# Substitutions in a minibinder against an archaeal CBS domain-containing protein

Target, a CBS domain-containing protein from Archaea: MEIVLEDKKVKDVMTVEVISVNISHPISKVISILSTRDVSGVVVVDNVGDVVGIISAMDIFKLFDGDKKVKLNYYAEDVMTPYTITIMPGADLYEAGRLMLENGIHRLVVTESPLRKRPIGIISSTDIIKEIKNLI

Starting minibinder, 94 residues: MDDDDDGDDEEERQIAVMSLRHDIRNLASQVRHQRKRVEVDDELEPELEQLEALVEKYENSDDPDVLKILEFLLLQALKKLMKIRIQQIREEDQ

Modelled complex:
Amino acid sequence: MEIVLEDKKVKDVMTVEVISVNISHPISKVISILSTRDVSGVVVVDNVGDVVGIISAMDIFKLFDGDKKVKLNYYAEDVMTPYTITIMPGADLYEAGRLMLENGIHRLVVTESPLRKRPIGIISSTDIIKEIKNLI
Amino acid sequence: MDDDDDGDDEEERQIAVMSLRHDIRNLASQVRHQRKRVEVDDELEPELEQLEALVEKYENSDDPDVLKILEFLLLQALKKLMKIRIQQIREEDQ
Repeated sequence: MEIVLEDKKVKDVMTVEVISVNISHPISKVISILSTRDVSGVVVVDNVGDVVGIISAMDIFKLFDGDKKVKLNYYAEDVMTPYTITIMPGADLYEAGRLMLENGIHRLVVTESPLRKRPIGIISSTDIIKEIKNLI
Repeated sequence: MDDDDDGDDEEERQIAVMSLRHDIRNLASQVRHQRKRVEVDDELEPELEQLEALVEKYENSDDPDVLKILEFLLLQALKKLMKIRIQQIREEDQ
């Protein structure tokens, strides 16, 4: 059995509601978003709205490397995974999955253009797997 | 005349190069920003100086393989600086 992913576009599968924070926002705001919203990651943007990184629960766990007293006096830019890898909404799911694999990442920020990194969506490995299930 | 295919390939290559150059400029800016926020040890300082020299020399390269290497080096430096920043904040508290 084989499936065809080339006809499935990122824009058709991606999560369109992008939750973002500015680089200077406190990490407590990111934790609140991760705990109360059904999102796998929070996009970090600079002062002009371009993507500079993403924060997931694993990024928060970077703060657990020390004694058992976890300090939270960090900004989003301190904790984020810096992220220059994005994808266009017109790319197919095969391309998205390959990009995730090649870079060892589980999420891609979908941007308007390769030169203006404004986030318009997020696509995750889980989103791709759900689509594969629909094609079986 | 059979130029359409050559033109598409060259345009695609130029878009890729421009995108990589933008990524490199963004990463270099982030490295410079983070460097101001931490104290860098004697082992990392010359690495950052060498990296800045490479950025100055190659940030406008037309060779995407050169740009990809530079992007990787900048990303690794940025991750090191961010790790130092977290450790520094952890240790600053009185």

The binder meets the target with helices 1 and 3. Helix 1 faces target Val52, Thr84, Leu115, Lys117 and the acidic pair Glu77 and Asp78. Helix 3 runs from target Thr84, Pro82 and Met80 toward Leu63, Tyr74, Asp65 and Lys71.

All structures and binding outcomes here are computed, not measured. Each step modifies the incumbent, the best design so far, and substitutions carry forward only when their variant becomes the new incumbent.

## Step 1: Glu for Asn26, Met for Gln34

Glutamate in place of Asn26 and methionine in place of Gln34 likely make a far poorer binder than the incumbent. Binder Asn26 only grazes target Val51 and Val52, and Gln34 grazes target Glu77. The variant cannot be placed reliably. Added negative charge may suit this acidic neighbourhood badly, but the faint original contacts do not explain so large a decline.

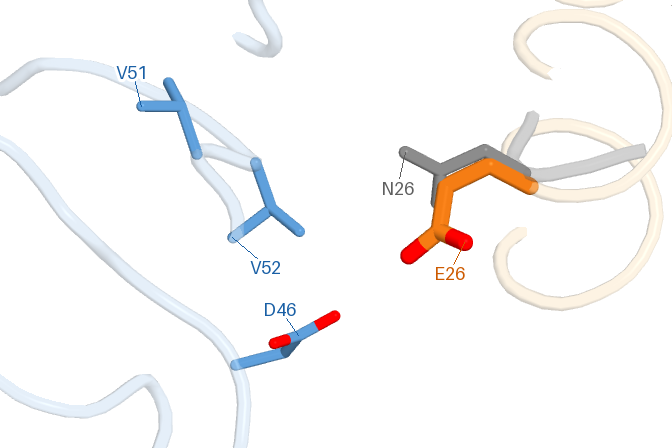
Glutamate (orange) in place of Asn26 (gray), overlaid on the earlier pose, with target Asp46, Val51 and Val52 (blue). These views use one predicted model apiece and draw its polar contacts as dashes; a bond that most other predictions lack is treated as absent in the text.

## Step 2: Tyr for Asp23, Asp for Ile89

The variant with tyrosine in place of Asp23 and aspartate in place of Ile89 is predicted to bind far worse. Binder Asp23 forms a salt bridge with target Lys117 and touches Thr84, while binder Ile89 rests against target Tyr74. No dependable pose emerges. Either losing the charge pair or setting a carboxylate against an aromatic ring could be responsible.

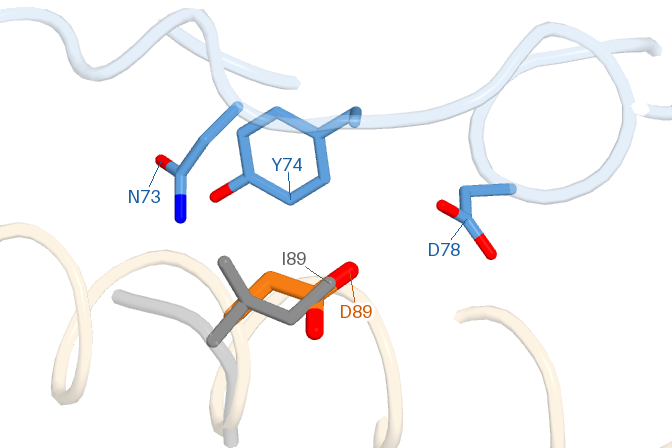
Aspartate in place of Ile89, overlaid on the earlier pose, with target Asn73, Tyr74 and Asp78.

## Step 3: Phe for Met18, Tyr for Leu78

Predicted affinity with phenylalanine in place of Met18 and tyrosine in place of Leu78 declines steeply from the incumbent. Binder Met18 brushes target Leu115, and binder Leu78 sits against target Pro82. The variant's placement is uncertain. Both substitutions exchange an aliphatic chain for a bulkier ring, and this step cannot separate their effects.

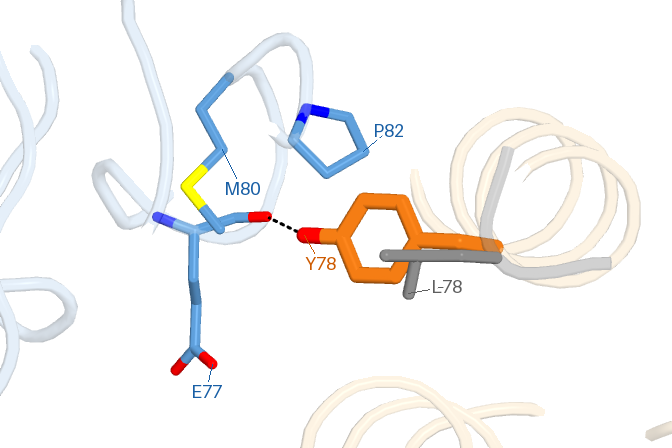
Tyrosine in place of Leu78, with target Glu77, Met80 and Pro82.

## Step 4: His for Arg37, Ser for Arg85

Introduced together, histidine in place of Arg37 and serine in place of Arg85 are about neutral for predicted binding. Binder Arg37 forms salt bridges with target Glu77 and Asp78, and Arg85 with target Asp78. Neither shorter replacement holds a consistent contact. The binder adopts a different pose, however, so the bridges may still matter in the original arrangement. The incumbent stays.

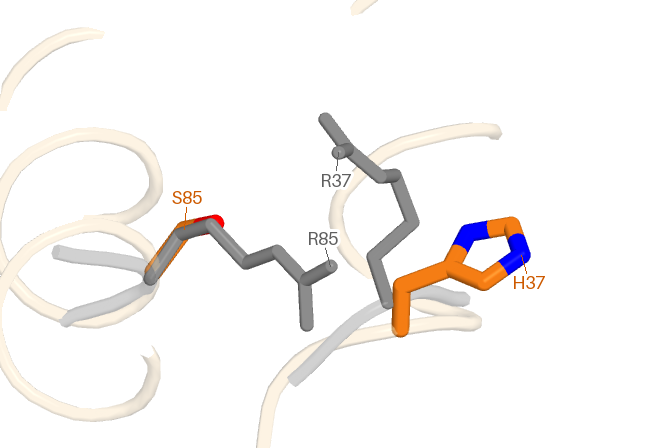
Histidine in place of Arg37 and serine in place of Arg85, with the old binder overlaid on the new pose.

## Step 5: Ile for Arg85, Leu for Ile86

Isoleucine in place of Arg85 and leucine in place of Ile86 are expected to make a much poorer binder. Binder Arg85 pairs with target Asp78, while Ile86 nestles against target Leu63 and Tyr74, with a backbone hydrogen bond to the latter. The variant has no convincing pose. Since step 4 tolerates losing Arg85, altered shape at either position may matter more than charge.

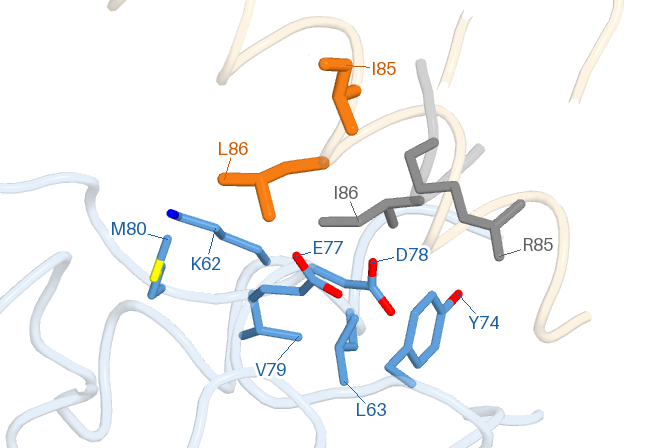
Isoleucine in place of Arg85 and leucine in place of Ile86, overlaid on the earlier pose, with target Leu63, Tyr74 and Asp78.

## Step 6: Tyr for Leu27

The variant with tyrosine in place of Leu27 is predicted to bind worse. Leucine touches target Thr84, whereas tyrosine lies against target Pro82 and Tyr83 and hydrogen-bonds to the Tyr83 backbone. These contacts look favorable and do not explain the decline. Making room for the ring may cost more than they return.

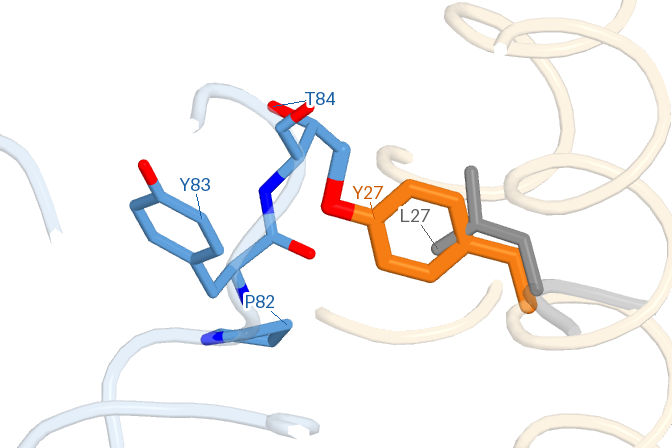
Tyrosine in place of Leu27, with target Pro82, Tyr83 and Thr84.

## Step 7: Tyr for Leu78

Computed affinity with tyrosine in place of Leu78 alone falls far below the incumbent's. Leucine's contact with target Pro82 gives way to a complex that cannot be modelled reliably. This substitution suffices for a decline like that of step 3, perhaps because the rigid proline leaves little room for a ring.

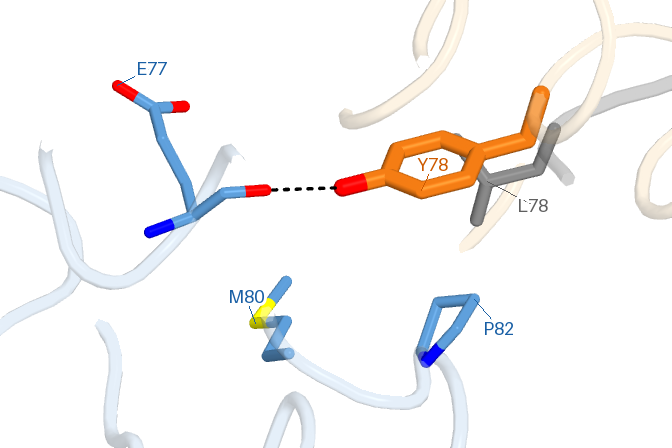
Tyrosine in place of Leu78, with target Glu77, Met80 and Pro82.

## Step 8: Trp for Leu27

Introduced into this binder, tryptophan in place of Leu27 is a large setback for predicted binding. Leucine lies against target Thr84, but with tryptophan no trustworthy pose is found. From leucine to tyrosine to tryptophan, outcomes worsen as the side chain grows, suggesting a size limit.

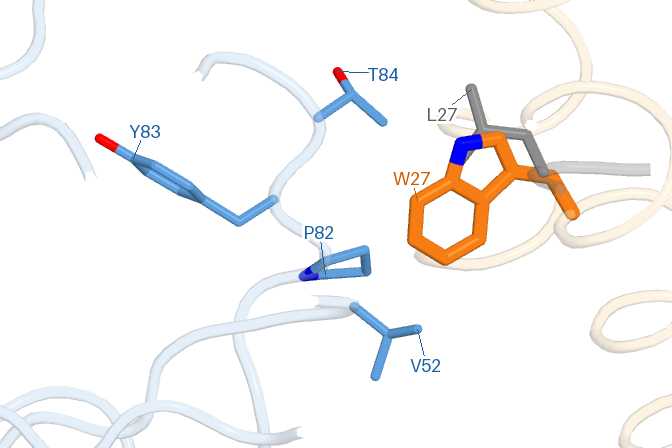
Tryptophan in place of Leu27, with target Val52, Pro82, Tyr83 and Thr84.

## Step 9: Ile for Glu71

Isoleucine in place of Glu71 is expected to make a better binder, and this variant becomes the incumbent. Glutamate's hydrogen bond to target Thr84 is traded for packing against target Tyr83, whose ring plausibly prefers a nonpolar neighbour.

Helix 1 contacts change too. Binder Ile15 meets target Pro114, and binder Ser19 and His22 gain hydrogen bonds to target Lys117 and Asp50, respectively. Binder Asp23 and Leu27 leave target Thr84. The benefit may therefore include a broader settling of the interface.

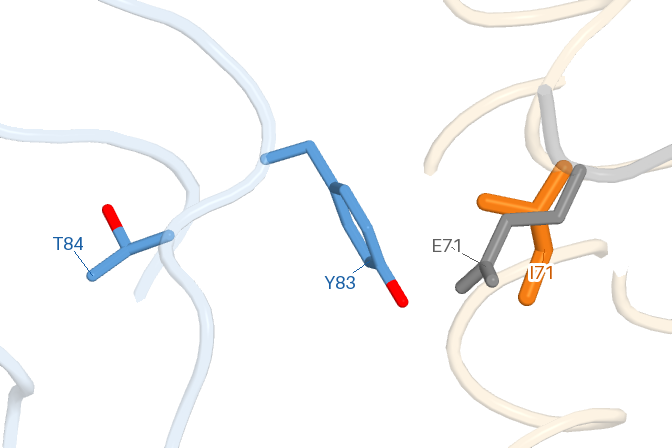
Isoleucine in place of Glu71, with target Tyr83 and Thr84.

## Step 10: Lys for His22, Val for Ile89

The variant with lysine in place of His22 and valine in place of Ile89 is predicted to bind better and becomes the incumbent. Histidine hydrogen-bonds to target Asp50 and touches Lys117. Lysine makes a salt bridge to Asp50, lies along target Leu115 and hydrogen-bonds to its backbone. Valine keeps isoleucine's contact with target Tyr74 but not Asn73, and binder Gln34 gains a hydrogen bond to the target Glu77 backbone. The new charge pair is a plausible cause, though neither substitution is tested alone.

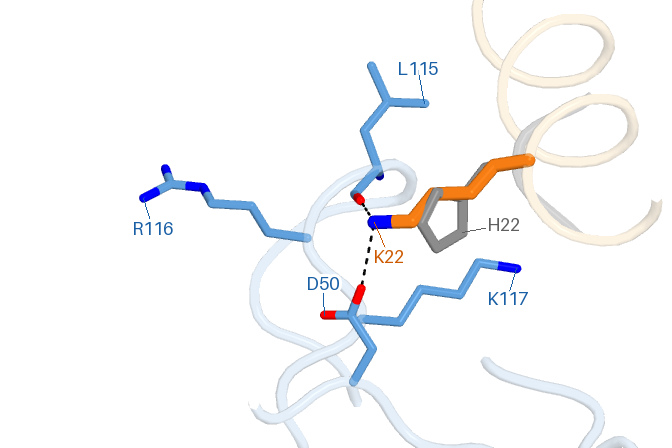
Lysine in place of His22, with target Asp50, Leu115 and Lys117.

## Step 11: Gln for Lys79 and Met82

Predicted affinity with glutamine in place of both Lys79 and Met82 shows no clear departure from the incumbent, which stays. Both positions still touch target Pro82. Binder Gln82 also keeps target Asp78, while exchanging methionine's packing against target Met80 for hydrogen bonds to the Glu77 and Met80 backbone. Binder Asp93 gains a salt bridge to target Lys71, without evident net benefit.

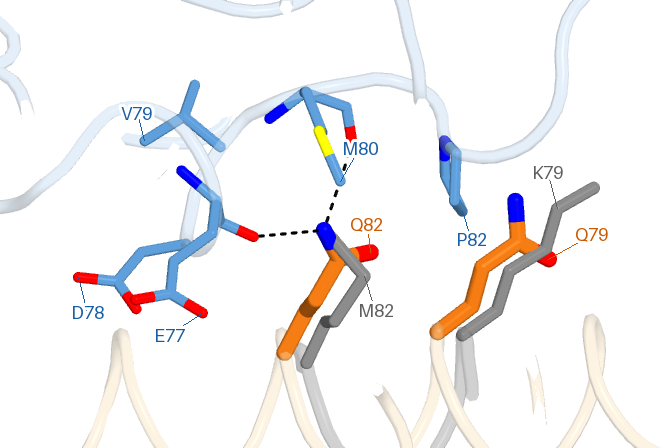
Glutamine in place of Lys79 and Met82, with target Glu77, Asp78, Met80 and Pro82.

## Step 12: Gln for Met82

Introduced alone, glutamine in place of Met82 is about neutral for predicted binding and is not kept. It again hydrogen-bonds to the backbone of target Glu77 and Met80 and touches Asp78, while methionine's packing against Met80 and Pro82 is lost. The new bonds may just offset that loss and the cost of stripping water from an amide.

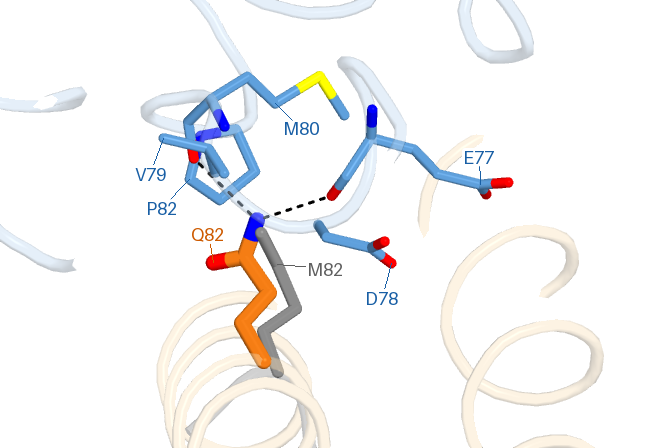
Glutamine in place of Met82, with target Glu77, Asp78, Met80 and Pro82.

## Step 13: Tyr for His33

Tyrosine in place of His33 is expected to make a poorer binder. It preserves histidine's hydrogen bond to target Glu77 and adds packing there. However, binder Gln34 loses its bond to the Glu77 backbone, and binder Arg85 loses its salt bridge to target Asp78. The larger ring may disturb the fit around the acidic pair.

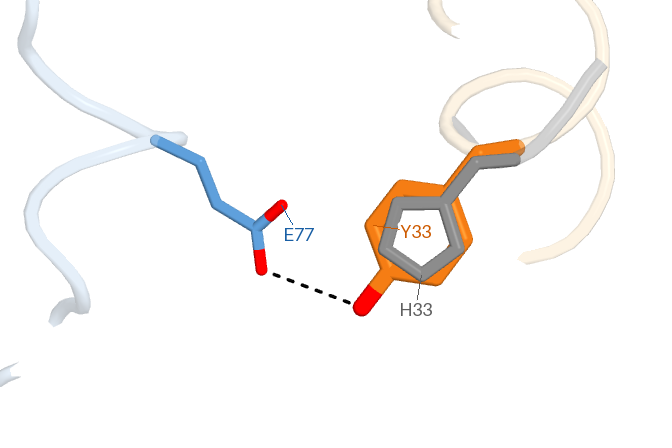
Tyrosine in place of His33, with target Glu77.

## Step 14: Lys for Arg85, Leu for Arg90

The variant with lysine in place of Arg85 and leucine in place of Arg90 is predicted to bind far worse. Binder Arg85 bridges to target Asp78, while Arg90 lies against target Asp65 and has a backbone hydrogen bond with Lys71. The variant's pose is unresolved. Lysine preserves charge, so placing leucine beside an aspartate is a reasonable suspect, but the effects are not separated.

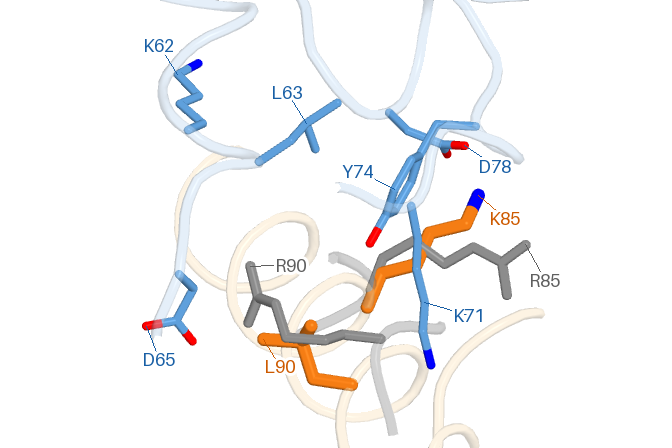
Lysine in place of Arg85 and leucine in place of Arg90, overlaid on the earlier pose, with target Asp65, Lys71 and Asp78.

## Step 15: Glu for Gln94

Computed affinity with glutamate in place of Gln94 is about level with the incumbent, which stays. The terminal glutamine only skims target Lys71, and glutamate makes no lasting contact despite its complementary charge. The chain end may be too mobile to hold a salt bridge.

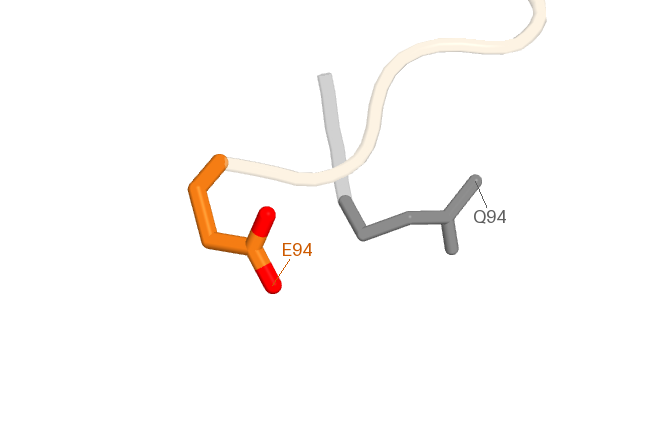
Glutamate in place of Gln94, with the old binder overlaid on the new pose.

## Step 16: Lys for Ile15, Ile for Met82

Introduced together, lysine in place of Ile15 and isoleucine in place of Met82 are a major setback for predicted binding. Binder Ile15 touches target Pro114, and Met82 spreads across target Asp78, Met80 and Pro82. The variant cannot be positioned with confidence. Branched isoleucine may fit badly where flexible methionine and glutamine both serve, or lysine may spoil a nonpolar contact.

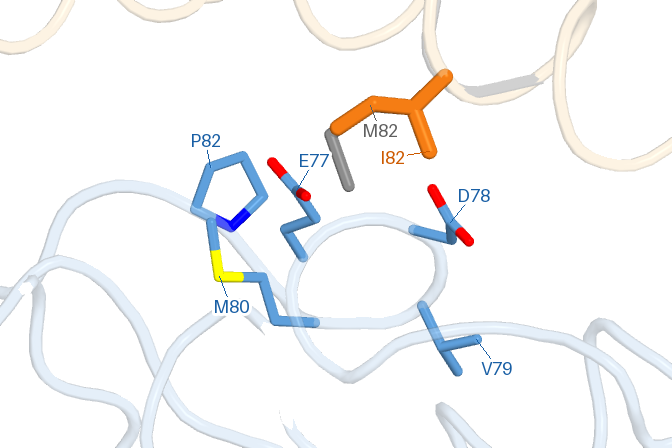
Isoleucine in place of Met82, overlaid on the earlier pose, with target Asp78, Met80 and Pro82.

## Step 17: Leu for Gln30, Arg for His33

Leucine in place of Gln30 and arginine in place of His33 are expected to make a better binder, the new incumbent. Leucine settles against hydrophobic target Val52 and Met80, which glutamine hardly reaches. Arginine turns histidine's hydrogen bond with target Glu77 into a salt bridge and also meets target Ile23. Both changes suit their surroundings, so neither gets sole credit.

Binder Asn26 and Gln34 gain hydrogen bonds to target Asp50 and Asp78, respectively, and binder Lys22 meets target Lys117. In exchange, binder Met18 loses its packing against target Leu115, and binder Ser19 and Lys22 lose hydrogen bonds to the backbone of target Pro114 and Leu115.

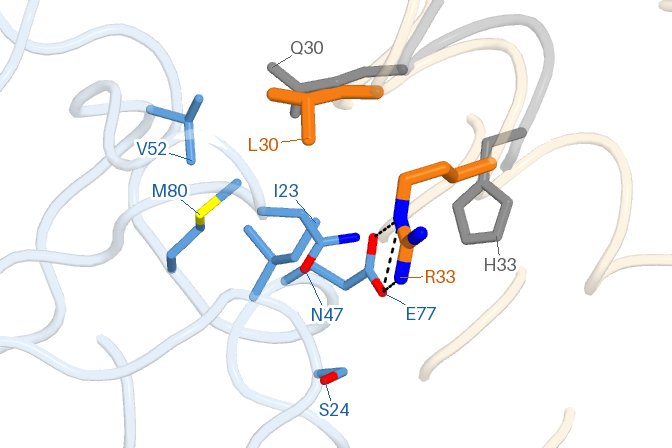
Leucine in place of Gln30 and arginine in place of His33, with target Ile23, Val52, Glu77 and Met80.

## Step 18: Gln for Met18 and Met82

The variant with glutamine in place of both Met18 and Met82 is predicted to bind about equally and is not kept. Binder position 18 remains marginal beside target Leu115. Binder Gln82 trades packing against target Val79 and Met80 for hydrogen bonds to the Glu77 and Met80 backbone, while binder Gln34 loses its own bond to Glu77. The exchange again appears even.

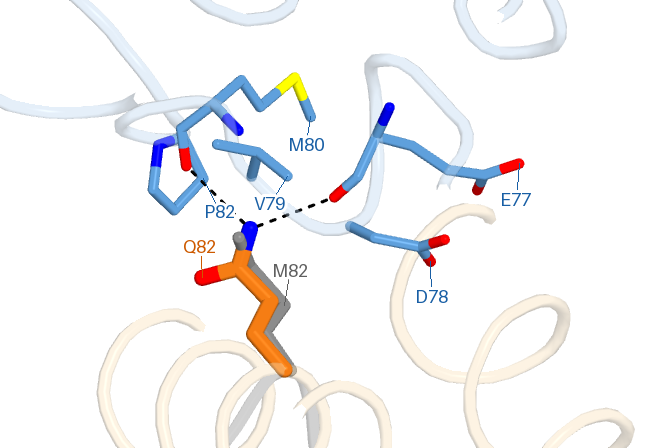
Glutamine in place of Met82, with target Glu77, Val79, Met80 and Pro82.

## The final design

The best design is the step 17 variant, whose new residues are Lys22, Leu30, Arg33, Ile71 and Val89. It is predicted to bind far better than the starting design, and its interface is modelled with confidence.

Final sequence: MDDDDDGDDEEERQIAVMSLRKDIRNLASLVRRQRKRVEVDDELEPELEQLEALVEKYENSDDPDVLKILIFLLLQALKKLMKIRIQQVREEDQ

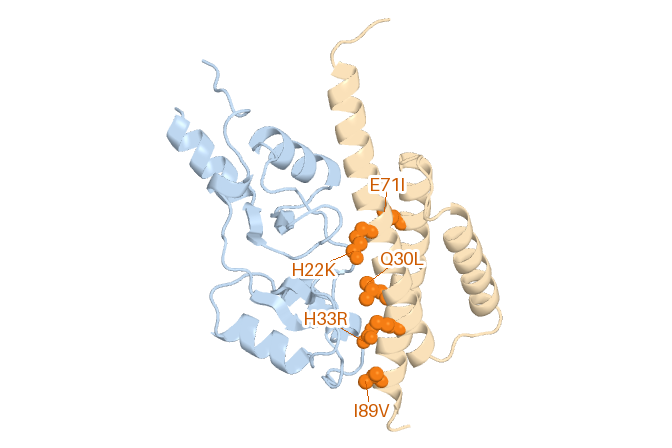
The final complex, with the target pale blue, the binder pale orange and side chains that differ from the start as orange spheres.

## What this target wants from a binder

The predictions favor medium-sized nonpolar side chains at the centre: binder Leu30 against target Val52 and Met80, and binder Leu27, Ile71, Leu75 and Leu78 around target Pro82 and Tyr83. Binder position 82 accepts methionine or glutamine, both flexible. Farther along, binder Ile86 and Val89 cover target Tyr74.

Around this core, they favor complementary charges. Binder Lys22 pairs with target Asp50, binder Arg33, Arg37 and Arg85 with the target's Glu77 and Asp78 patch, and binder Asp23 and Asp93 with target Lys117 and Lys71, respectively. Arg37 and Arg85 can be replaced together at little predicted cost, but the pose changes.

The predictions argue most directly against large aromatic rings at binder positions 27 and 78, and against tyrosine at 33. Binder Glu26, Tyr23, Asp89, Ile82, Leu86 and Leu90 deserve caution, although each fares badly only as part of a pair. Extra hydrogen bonds alone do not ensure better predicted binding, particularly when they displace existing packing.